Client: This site looks awkward: acidic loops, a few basic residues and small greasy patches sit side by side. What must a binder solve here?

Consultant: It has to place charge precisely. On the target, a rhodanese domain-containing protein from Bacteria, Glu31, Asp32 and Asp33 form one acidic stretch, Asp82 and Asp84 another, and Asp128 and Glu130 a third. Lys76, Arg79 and Lys85 interrupt them, while Met29, Leu35 and Pro53 offer nonpolar surface. Bear in mind that every structure and outcome we discuss is a model's prediction, not a laboratory measurement.

Client: Here is the target sequence: MSKKTFSKIVSESAENLDVINSDQLNDLMSEDDNLVILDVSDKETVEDRGFVPGAVNISLGTLYYKADSEVPDDYKDERIQDRDKKVVMTCSIGACAAIGGKLLKDMGFNDVVLLEGGVEAWKKSGYDIEK
And here is the starting 76-residue minibinder: SEEAIRRLRELIEEARRAAADENPENLEEKRRTRRRLRRLAHQNRPAMSEEDKRTAHEAQQLLQAAIGRAERELRQ

In silico complex, binder last:
Amino acid sequence: MSKKTFSKIVSESAENLDVINSDQLNDLMSEDDNLVILDVSDKETVEDRGFVPGAVNISLGTLYYKADSEVPDDYKDERIQDRDKKVVMTCSIGACAAIGGKLLKDMGFNDVVLLEGGVEAWKKSGYDIEK
Amino acid sequence: SEEAIRRLRELIEEARRAAADENPENLEEKRRTRRRLRRLAHQNRPAMSEEDKRTAHEAQQLLQAAIGRAERELRQ
Repeated sequence: MSKKTFSKIVSESAENLDVINSDQLNDLMSEDDNLVILDVSDKETVEDRGFVPGAVNISLGTLYYKADSEVPDDYKDERIQDRDKKVVMTCSIGACAAIGGKLLKDMGFNDVVLLEGGVEAWKKSGYDIEK
Repeated sequence: SEEAIRRLRELIEEARRAAADENPENLEEKRRTRRRLRRLAHQNRPAMSEEDKRTAHEAQQLLQAAIGRAERELRQ
């Protein structure tokens, strides 16, 4: 078996994810009724960096079971259970978000997109951060 | 803008009540409240105090969880 590196895992995860930029996300936030913004950074990172307003924070390391529909109820996060929601994947720059996005698609989420450049690009575009 | 912030605060309270409502048959009402809160908070973000931002965020998270619970219960 060939080894996979982090960069290879990220690139393979991103191959089948649609990508939107910060301006498109800002428009969706005012228009799309079925939007979930998911930040997969660790809690400590989010507390230090801030997050896109309204984002649900679920660390990538726990997303496997918190998004699953067949684990016991106390493992679930009810905010990320509907496979028909549009999910915008974020993290600091987008690498872990791509991995999480692939995971959600494998779990049956139908509309998963990646925020280009993550929260850092969002900030650079001049949009507000929540802490 | 003062009027909009007052409406926002009213809607935050409405969202908290909707999140606390345990009846899954009120799902569409919860969804409507989520849409209104998200839009109004987004439109008025420059005028929101830090407290308004925090309470709006908390209400959104509570309501999103309540919607998820109701959706799951109705699928069963």

Client: The first candidate combines p.His42Tyr on the binder's second helix with p.Gln64Leu and p.Ile67Val on its third. What happens?

Consultant: In the start, His42 hydrogen-bonds to the target's Asn26 and packs on Met29, Gln64 lies against Arg79, and Ile67 only grazes Lys85. The predicted effect is positive, so all three mutations enter the current lead. Tyr42 and Leu64 keep their predecessors' contacts, and Val67 remains marginal. Tyrosine's larger aromatic ring may suit the Met29 surface, but the three changes cannot be separated.

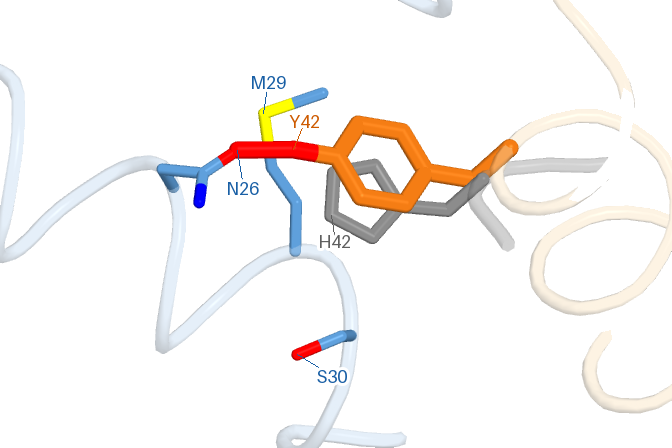
p.His42Tyr beside target Asn26, Met29 and Ser30, with the old side chain gray, the new one orange and target residues blue. Throughout, dashed lines are the polar contacts of just the one model drawn; the discussion ignores those that don't recur across predictions.

Client: Next come p.Lys53His, p.Arg54Lys and p.Leu64Phe, all on the third helix.

Consultant: Lys53 forms a salt bridge with the target's Asp128, Arg54 sits at the edge of Glu130, and Leu64 covers Arg79. This candidate scores far below the current lead, which stays. The model settles on no reliable placement, so there are no new contacts to read. Histidine, mostly neutral, would be a weaker partner for Asp128, though phenylalanine's bulk could equally be to blame.

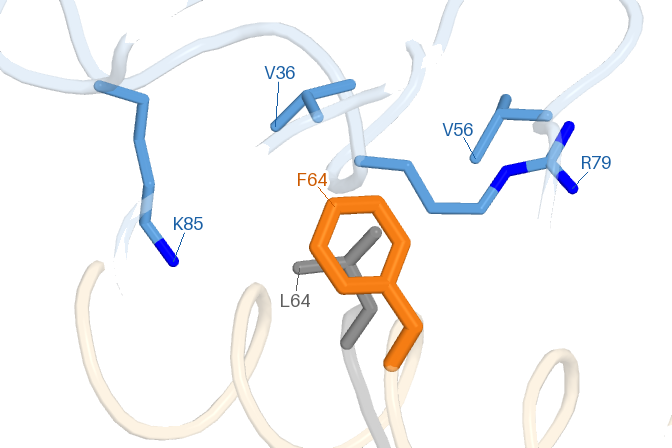
p.Leu64Phe near target Val36, Val56, Arg79 and Lys85.

Client: Now a single mutation, p.Gln61Asp on the third helix?

Consultant: Gln61 hydrogen-bonds to the backbone of the target's Gly54 and Ala55, and to Arg79. Predicted binding is reduced, and the lead is unchanged. Asp61 gains a salt bridge with Arg79 but gives up both backbone bonds; elsewhere, Lys53 loses its bridge to Asp128. In this setting, the new charge pair probably doesn't repay those losses.

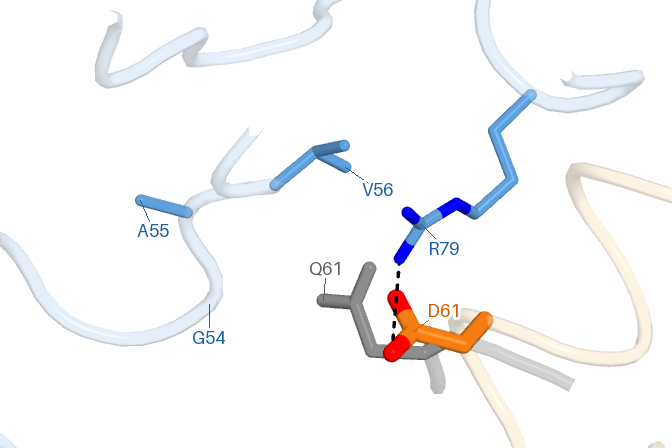
p.Gln61Asp near target Gly54, Ala55, Val56 and Arg79.

Client: And p.His57Asn, p.Leu64Asp and p.Arg69Lys together?

Consultant: All three are on the third helix: His57 packs against the target's Phe51, Gly54 and Glu130, Leu64 against Arg79, and Arg69 against Glu78. The predicted effect is strongly negative, so none is kept. With no dependable pose, the replacement contacts are unknown. Asparagine lacks histidine's aromatic ring, which may matter beside Phe51, but the blame can't be divided.

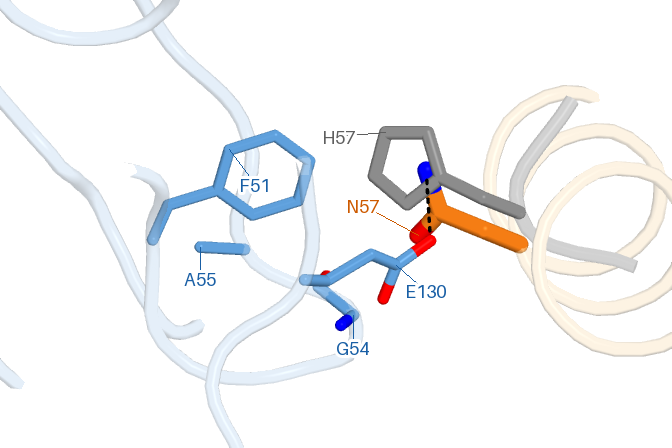
p.His57Asn near target Phe51, Gly54, Ala55 and Glu130.

Client: What about p.Tyr42Lys with p.Gln60Ser?

Consultant: Tyr42, on the second helix, bonds to the target's Asn26 and packs on Met29; Gln60, on the third, merely brushes Gly54. The pair scores far below the current lead, which stands. The binding pose is lost in the prediction. Lysine swaps an aromatic ring for a flexible charged chain, a plausible handicap against Met29.

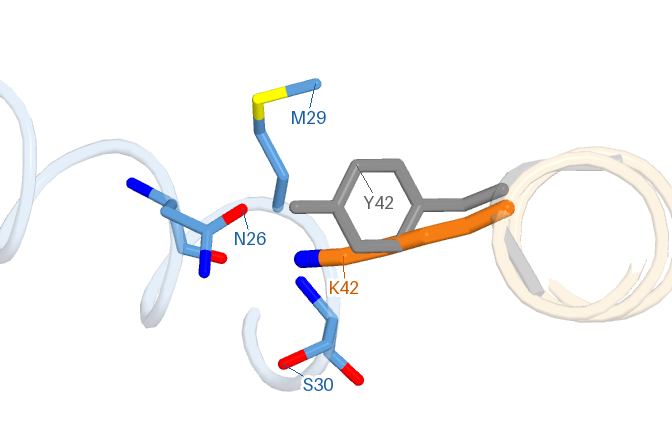
p.Tyr42Lys, laid onto the earlier design's pose, near target Asn26, Met29 and Ser30.

Client: The next candidate carries p.Arg45Asn and p.Lys53Asn.

Consultant: Arg45, on the second helix, is busy: it bridges the target's Asp128 and Glu130, hydrogen-bonds to the backbone of Ile129 and packs on Pro53. Lys53 also bridges Asp128. Predicted binding is greatly reduced, and the lead stays put. No trustworthy interface emerges. Both mutations remove positive charge facing the same acidic pair, the likeliest reason.

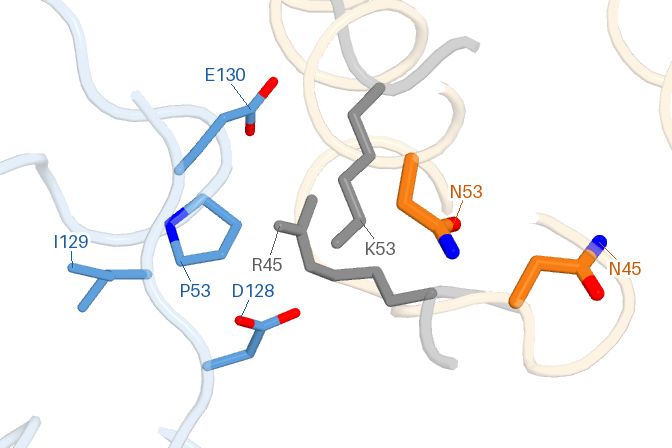
p.Arg45Asn and p.Lys53Asn, laid onto the earlier design's pose, near target Pro53, Asp128, Ile129 and Glu130.

Client: Then p.Arg38Phe on the second helix and p.Glu71Lys on the third?

Consultant: Arg38 bridges the target's Asp33 and hydrogen-bonds to the backbone of Asp32. Glu71 bridges Lys85 but lies uncomfortably near Asp82, a like charge. The candidate falls far below the lead and is dropped, again without a usable pose. Phenylalanine can't replace arginine's charge or hydrogen bonds, and Lys71 would face Lys85 with like charge; either could contribute.

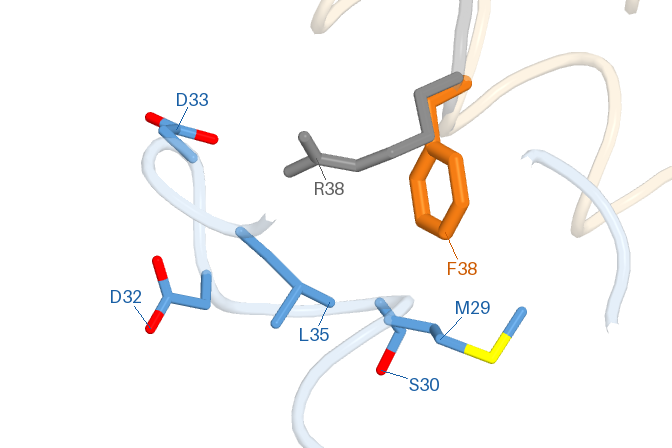
p.Arg38Phe, laid onto the earlier design's pose, near target Met29, Ser30, Asp32, Asp33 and Leu35.

Client: Suppose we pair p.His57Asn with p.Glu71Arg instead.

Consultant: His57 still packs on the target's Phe51, Gly54 and Glu130, and Glu71 still has Lys85 as partner and Asp82 as an unfriendly neighbor. The outcome is below the current lead, though this time the pose holds. Arg71 bridges Asp82 and Asp84, while Asn57 keeps only Glu130. The shrunken contact at position 57 may outweigh the new bridges, but the pairing leaves that unproven.

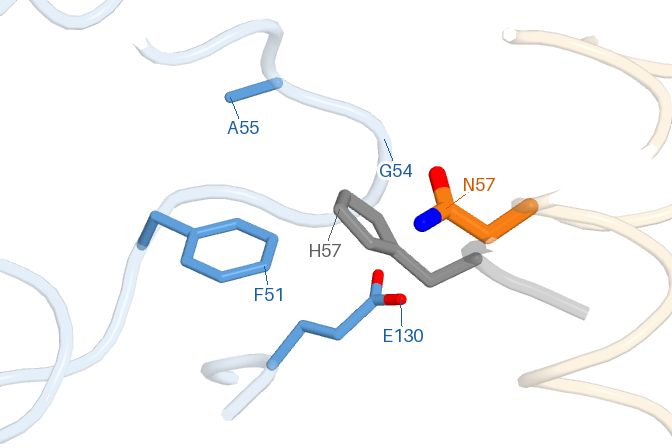
p.His57Asn near target Phe51, Gly54, Ala55 and Glu130.

Client: Now p.Arg34Phe on the second helix with p.Glu71Asn on the third?

Consultant: Arg34 hydrogen-bonds to the backbone of the target's Leu35; Glu71 is in the same mixed position as before. Here the candidate scores above the lead, and both mutations carry forward. Phe34 only skims Leu35 and Lys85, while Asn71 packs on Asp82. The binder's Arg31 now bridges Asp82 and Asp84, and Arg35 bridges Asp32, although Lys53 loses Asp128. Removing a negative charge beside Asp82 probably helps, but the share due to Phe34 is unknown.

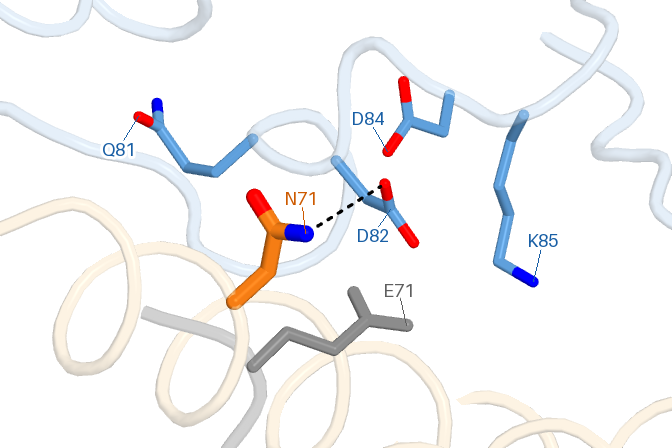
p.Glu71Asn near target Gln81, Asp82, Asp84 and Lys85.

Client: On that lead, what do p.Arg36Glu, p.Arg39Lys and p.Tyr42His do?

Consultant: All are on the second helix. Arg36 is at the fringe of the target's Asp32, and Arg39 packs along Ser30, Glu31 and Asp32. Tyr42 bonds to Asn26 and now packs on Asn26, Met29, Pro53 and Trp122. The predicted effect is heavily negative; the lead remains. The model offers no firm pose. Glu36 would put negative charge near an acidic loop, a reasonable suspect among three.

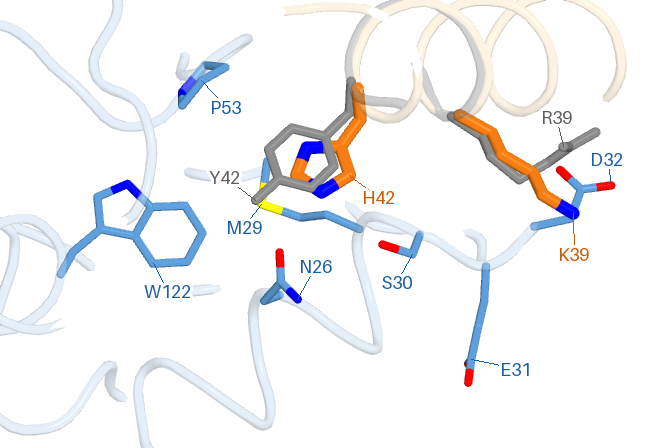
p.Tyr42His and p.Arg39Lys, laid onto the earlier design's pose, near target Asn26, Met29, Ser30, Glu31, Asp32, Pro53 and Trp122.

Client: Let's revisit p.Gln61Asp, alone, on the new lead.

Consultant: Gln61 has the same bonds as before, to the backbone of the target's Gly54 and Ala55 and to Arg79, which it also packs on. Now predicted binding is improved, and Asp61 joins the lead. It again trades the backbone bonds for a salt bridge with Arg79, but the binder's His57 gains hydrogen bonds to Glu130 and the backbone of Ala55. Those may offset the loss; the same mutation evidently depends on its surroundings.

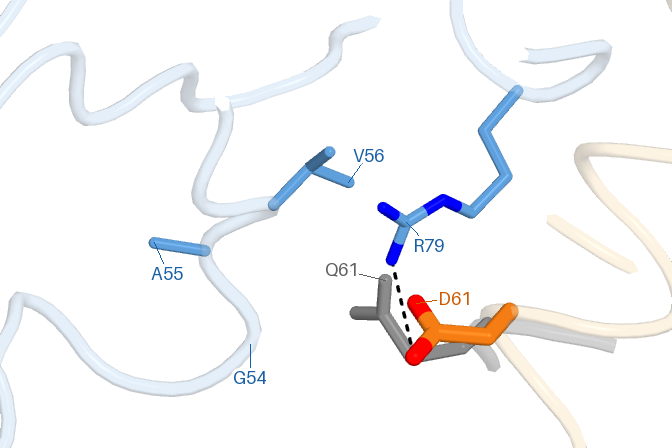
p.Gln61Asp, in the updated lead, near target Gly54, Ala55, Val56 and Arg79.

Client: And p.Arg31His, p.Arg36His and p.Arg75Gln?

Consultant: Arg31, on the second helix, bridges the target's Asp82 and Asp84. Arg36 is marginal near Asp32, and Arg75, on the third helix, has no steady target contact. This set lands far below the lead, which is retained, and its contacts can't be resolved. Histidine carries less positive charge than arginine, so weaker pairing with Asp82 and Asp84 is a fair guess.

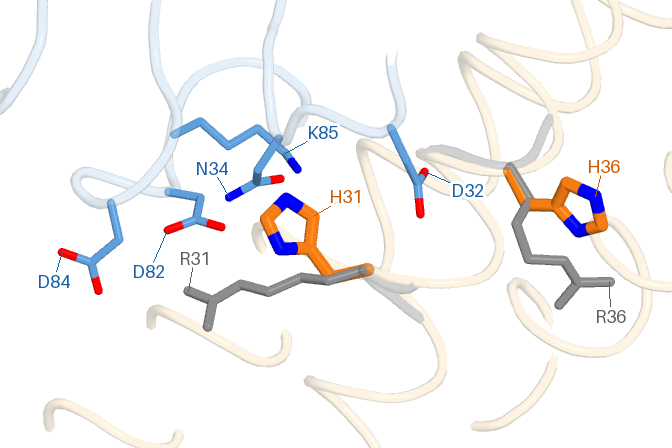
p.Arg31His and p.Arg36His, laid onto the earlier design's pose, near target Asp32, Asn34, Asp82, Asp84 and Lys85.

Client: What if p.Tyr42Arg is the only change?

Consultant: Tyr42 bonds to the target's Asn26 and nestles among Met29, Pro53 and Trp122. Predicted binding drops sharply, and tyrosine stays. No convincing pose survives, but this time the effect belongs to one mutation. A charged, nonaromatic chain likely fits that largely nonpolar pocket poorly.

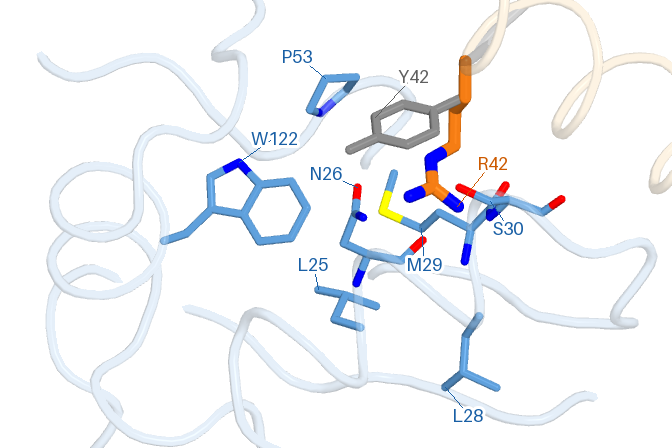
p.Tyr42Arg, laid onto the earlier design's pose, near target Leu25, Asn26, Leu28, Met29, Ser30, Pro53 and Trp122.

Client: Next, p.Arg35Leu on the second helix, with p.Arg69Trp and p.Arg72Met on the third.

Consultant: Arg35 bridges the target's Asp32, hydrogen-bonds to its backbone and packs on Asp32, Asp33 and Asn34. Arg69 packs on Glu78; Arg72 bridges Glu78 despite nearby Lys76. The result is far below the lead, so all three are discarded, with no clear interface left to inspect. Three positive charges facing acidic residues vanish at once, which probably hurts.

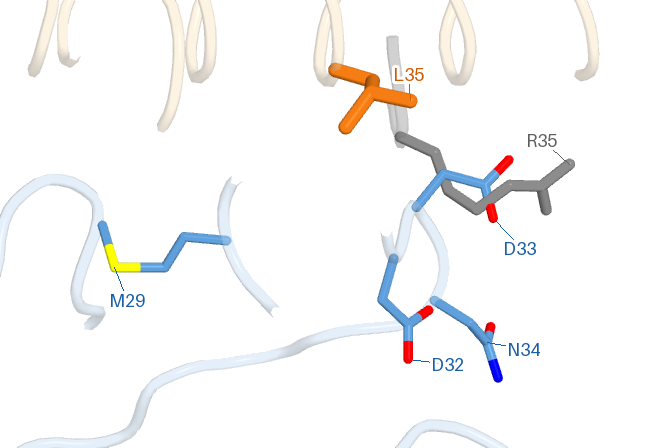
p.Arg35Leu near target Met29, Asp32, Asp33 and Asn34.

Client: And p.Arg38Asn by itself?

Consultant: Arg38 now hydrogen-bonds to the backbone of the target's Met29, Glu31 and Asp33, and packs on Met29 and Leu35. The predicted effect is severely negative, and arginine is kept. The pose dissolves, so no new contacts can be named. Asparagine is shorter and uncharged, and probably can't span the same set of contacts.

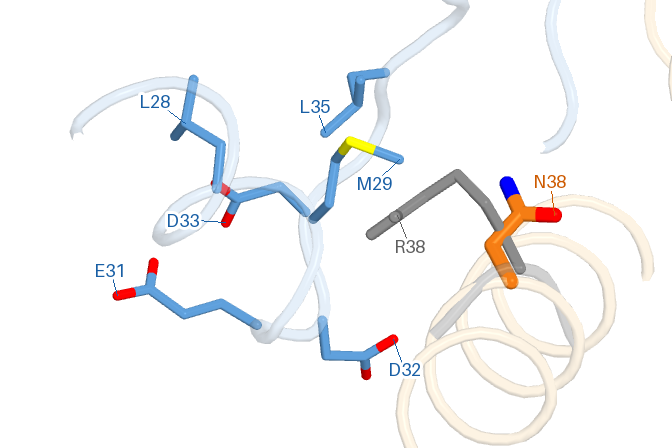
p.Arg38Asn, laid onto the earlier design's pose, near target Leu28, Met29, Glu31, Asp32, Asp33 and Leu35.

Client: What of p.Arg35Met with p.Asp61Glu?

Consultant: Arg35 has its bridge and backbone bond to the target's Asp32, and Asp61 its bridge to Arg79. The candidate scores below the lead, which holds. Met35 still packs on Asp32, Asp33 and Asn34 but loses the bridge and hydrogen bond; Glu61 retains Arg79. The visible loss is therefore at position 35, though the test doesn't isolate it.

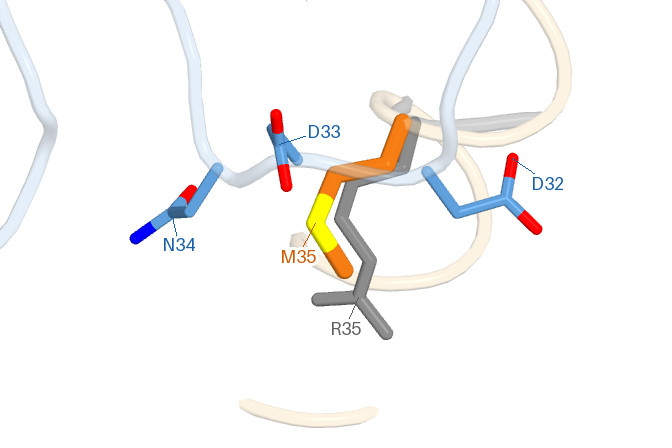
p.Arg35Met near target Asp32, Asp33 and Asn34.

Client: So which design finishes on top?

Consultant: The lead carrying p.His42Tyr, p.Gln64Leu, p.Ile67Val, p.Arg34Phe, p.Glu71Asn and p.Gln61Asp. It is predicted to be far better than the start. Its sequence: SEEAIRRLRELIEEARRAAADENPENLEEKRRTFRRLRRLAYQNRPAMSEEDKRTAHEAQDLLLAAVGRANRELRQ

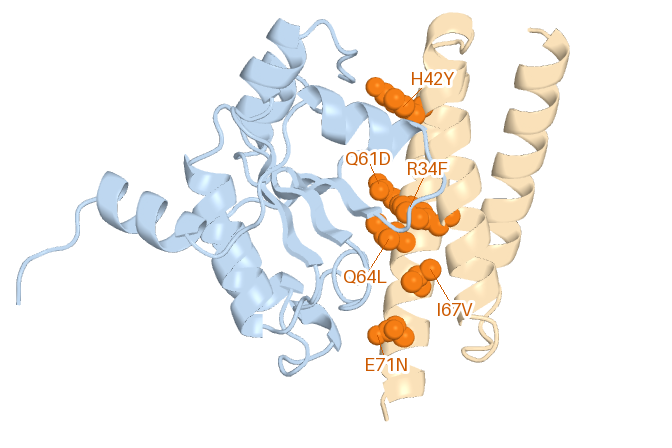
The whole final complex, with the target pale blue, the binder pale orange and the side chains that differ from the start shown as orange spheres.

Client: What does this target want from a binder?

Consultant: The predictions favor arginines on the second helix facing the acidic loops. Arg38 has the firmest support, since asparagine alone is predicted to be very damaging. Arg31, Arg35 and Arg45 make similar charged contacts, but their replacements were tested only in company. Position 42 favors tyrosine, which combines a hydrogen bond to the target's Asn26 with packing on Met29, Pro53 and Trp122; avoid arginine there, and probably lysine.

On the third helix, keep His57 against the target's Phe51, Gly54 and Glu130; asparagine appears only in losing combinations. Leucine is a sensible choice at 64, with the same caveat about phenylalanine and aspartate. Position 71 seems to prefer neutral asparagine near Asp82. Asp61 can pair with Arg79, but only the later background rewards it, so retest a rejected mutation when its neighbors change.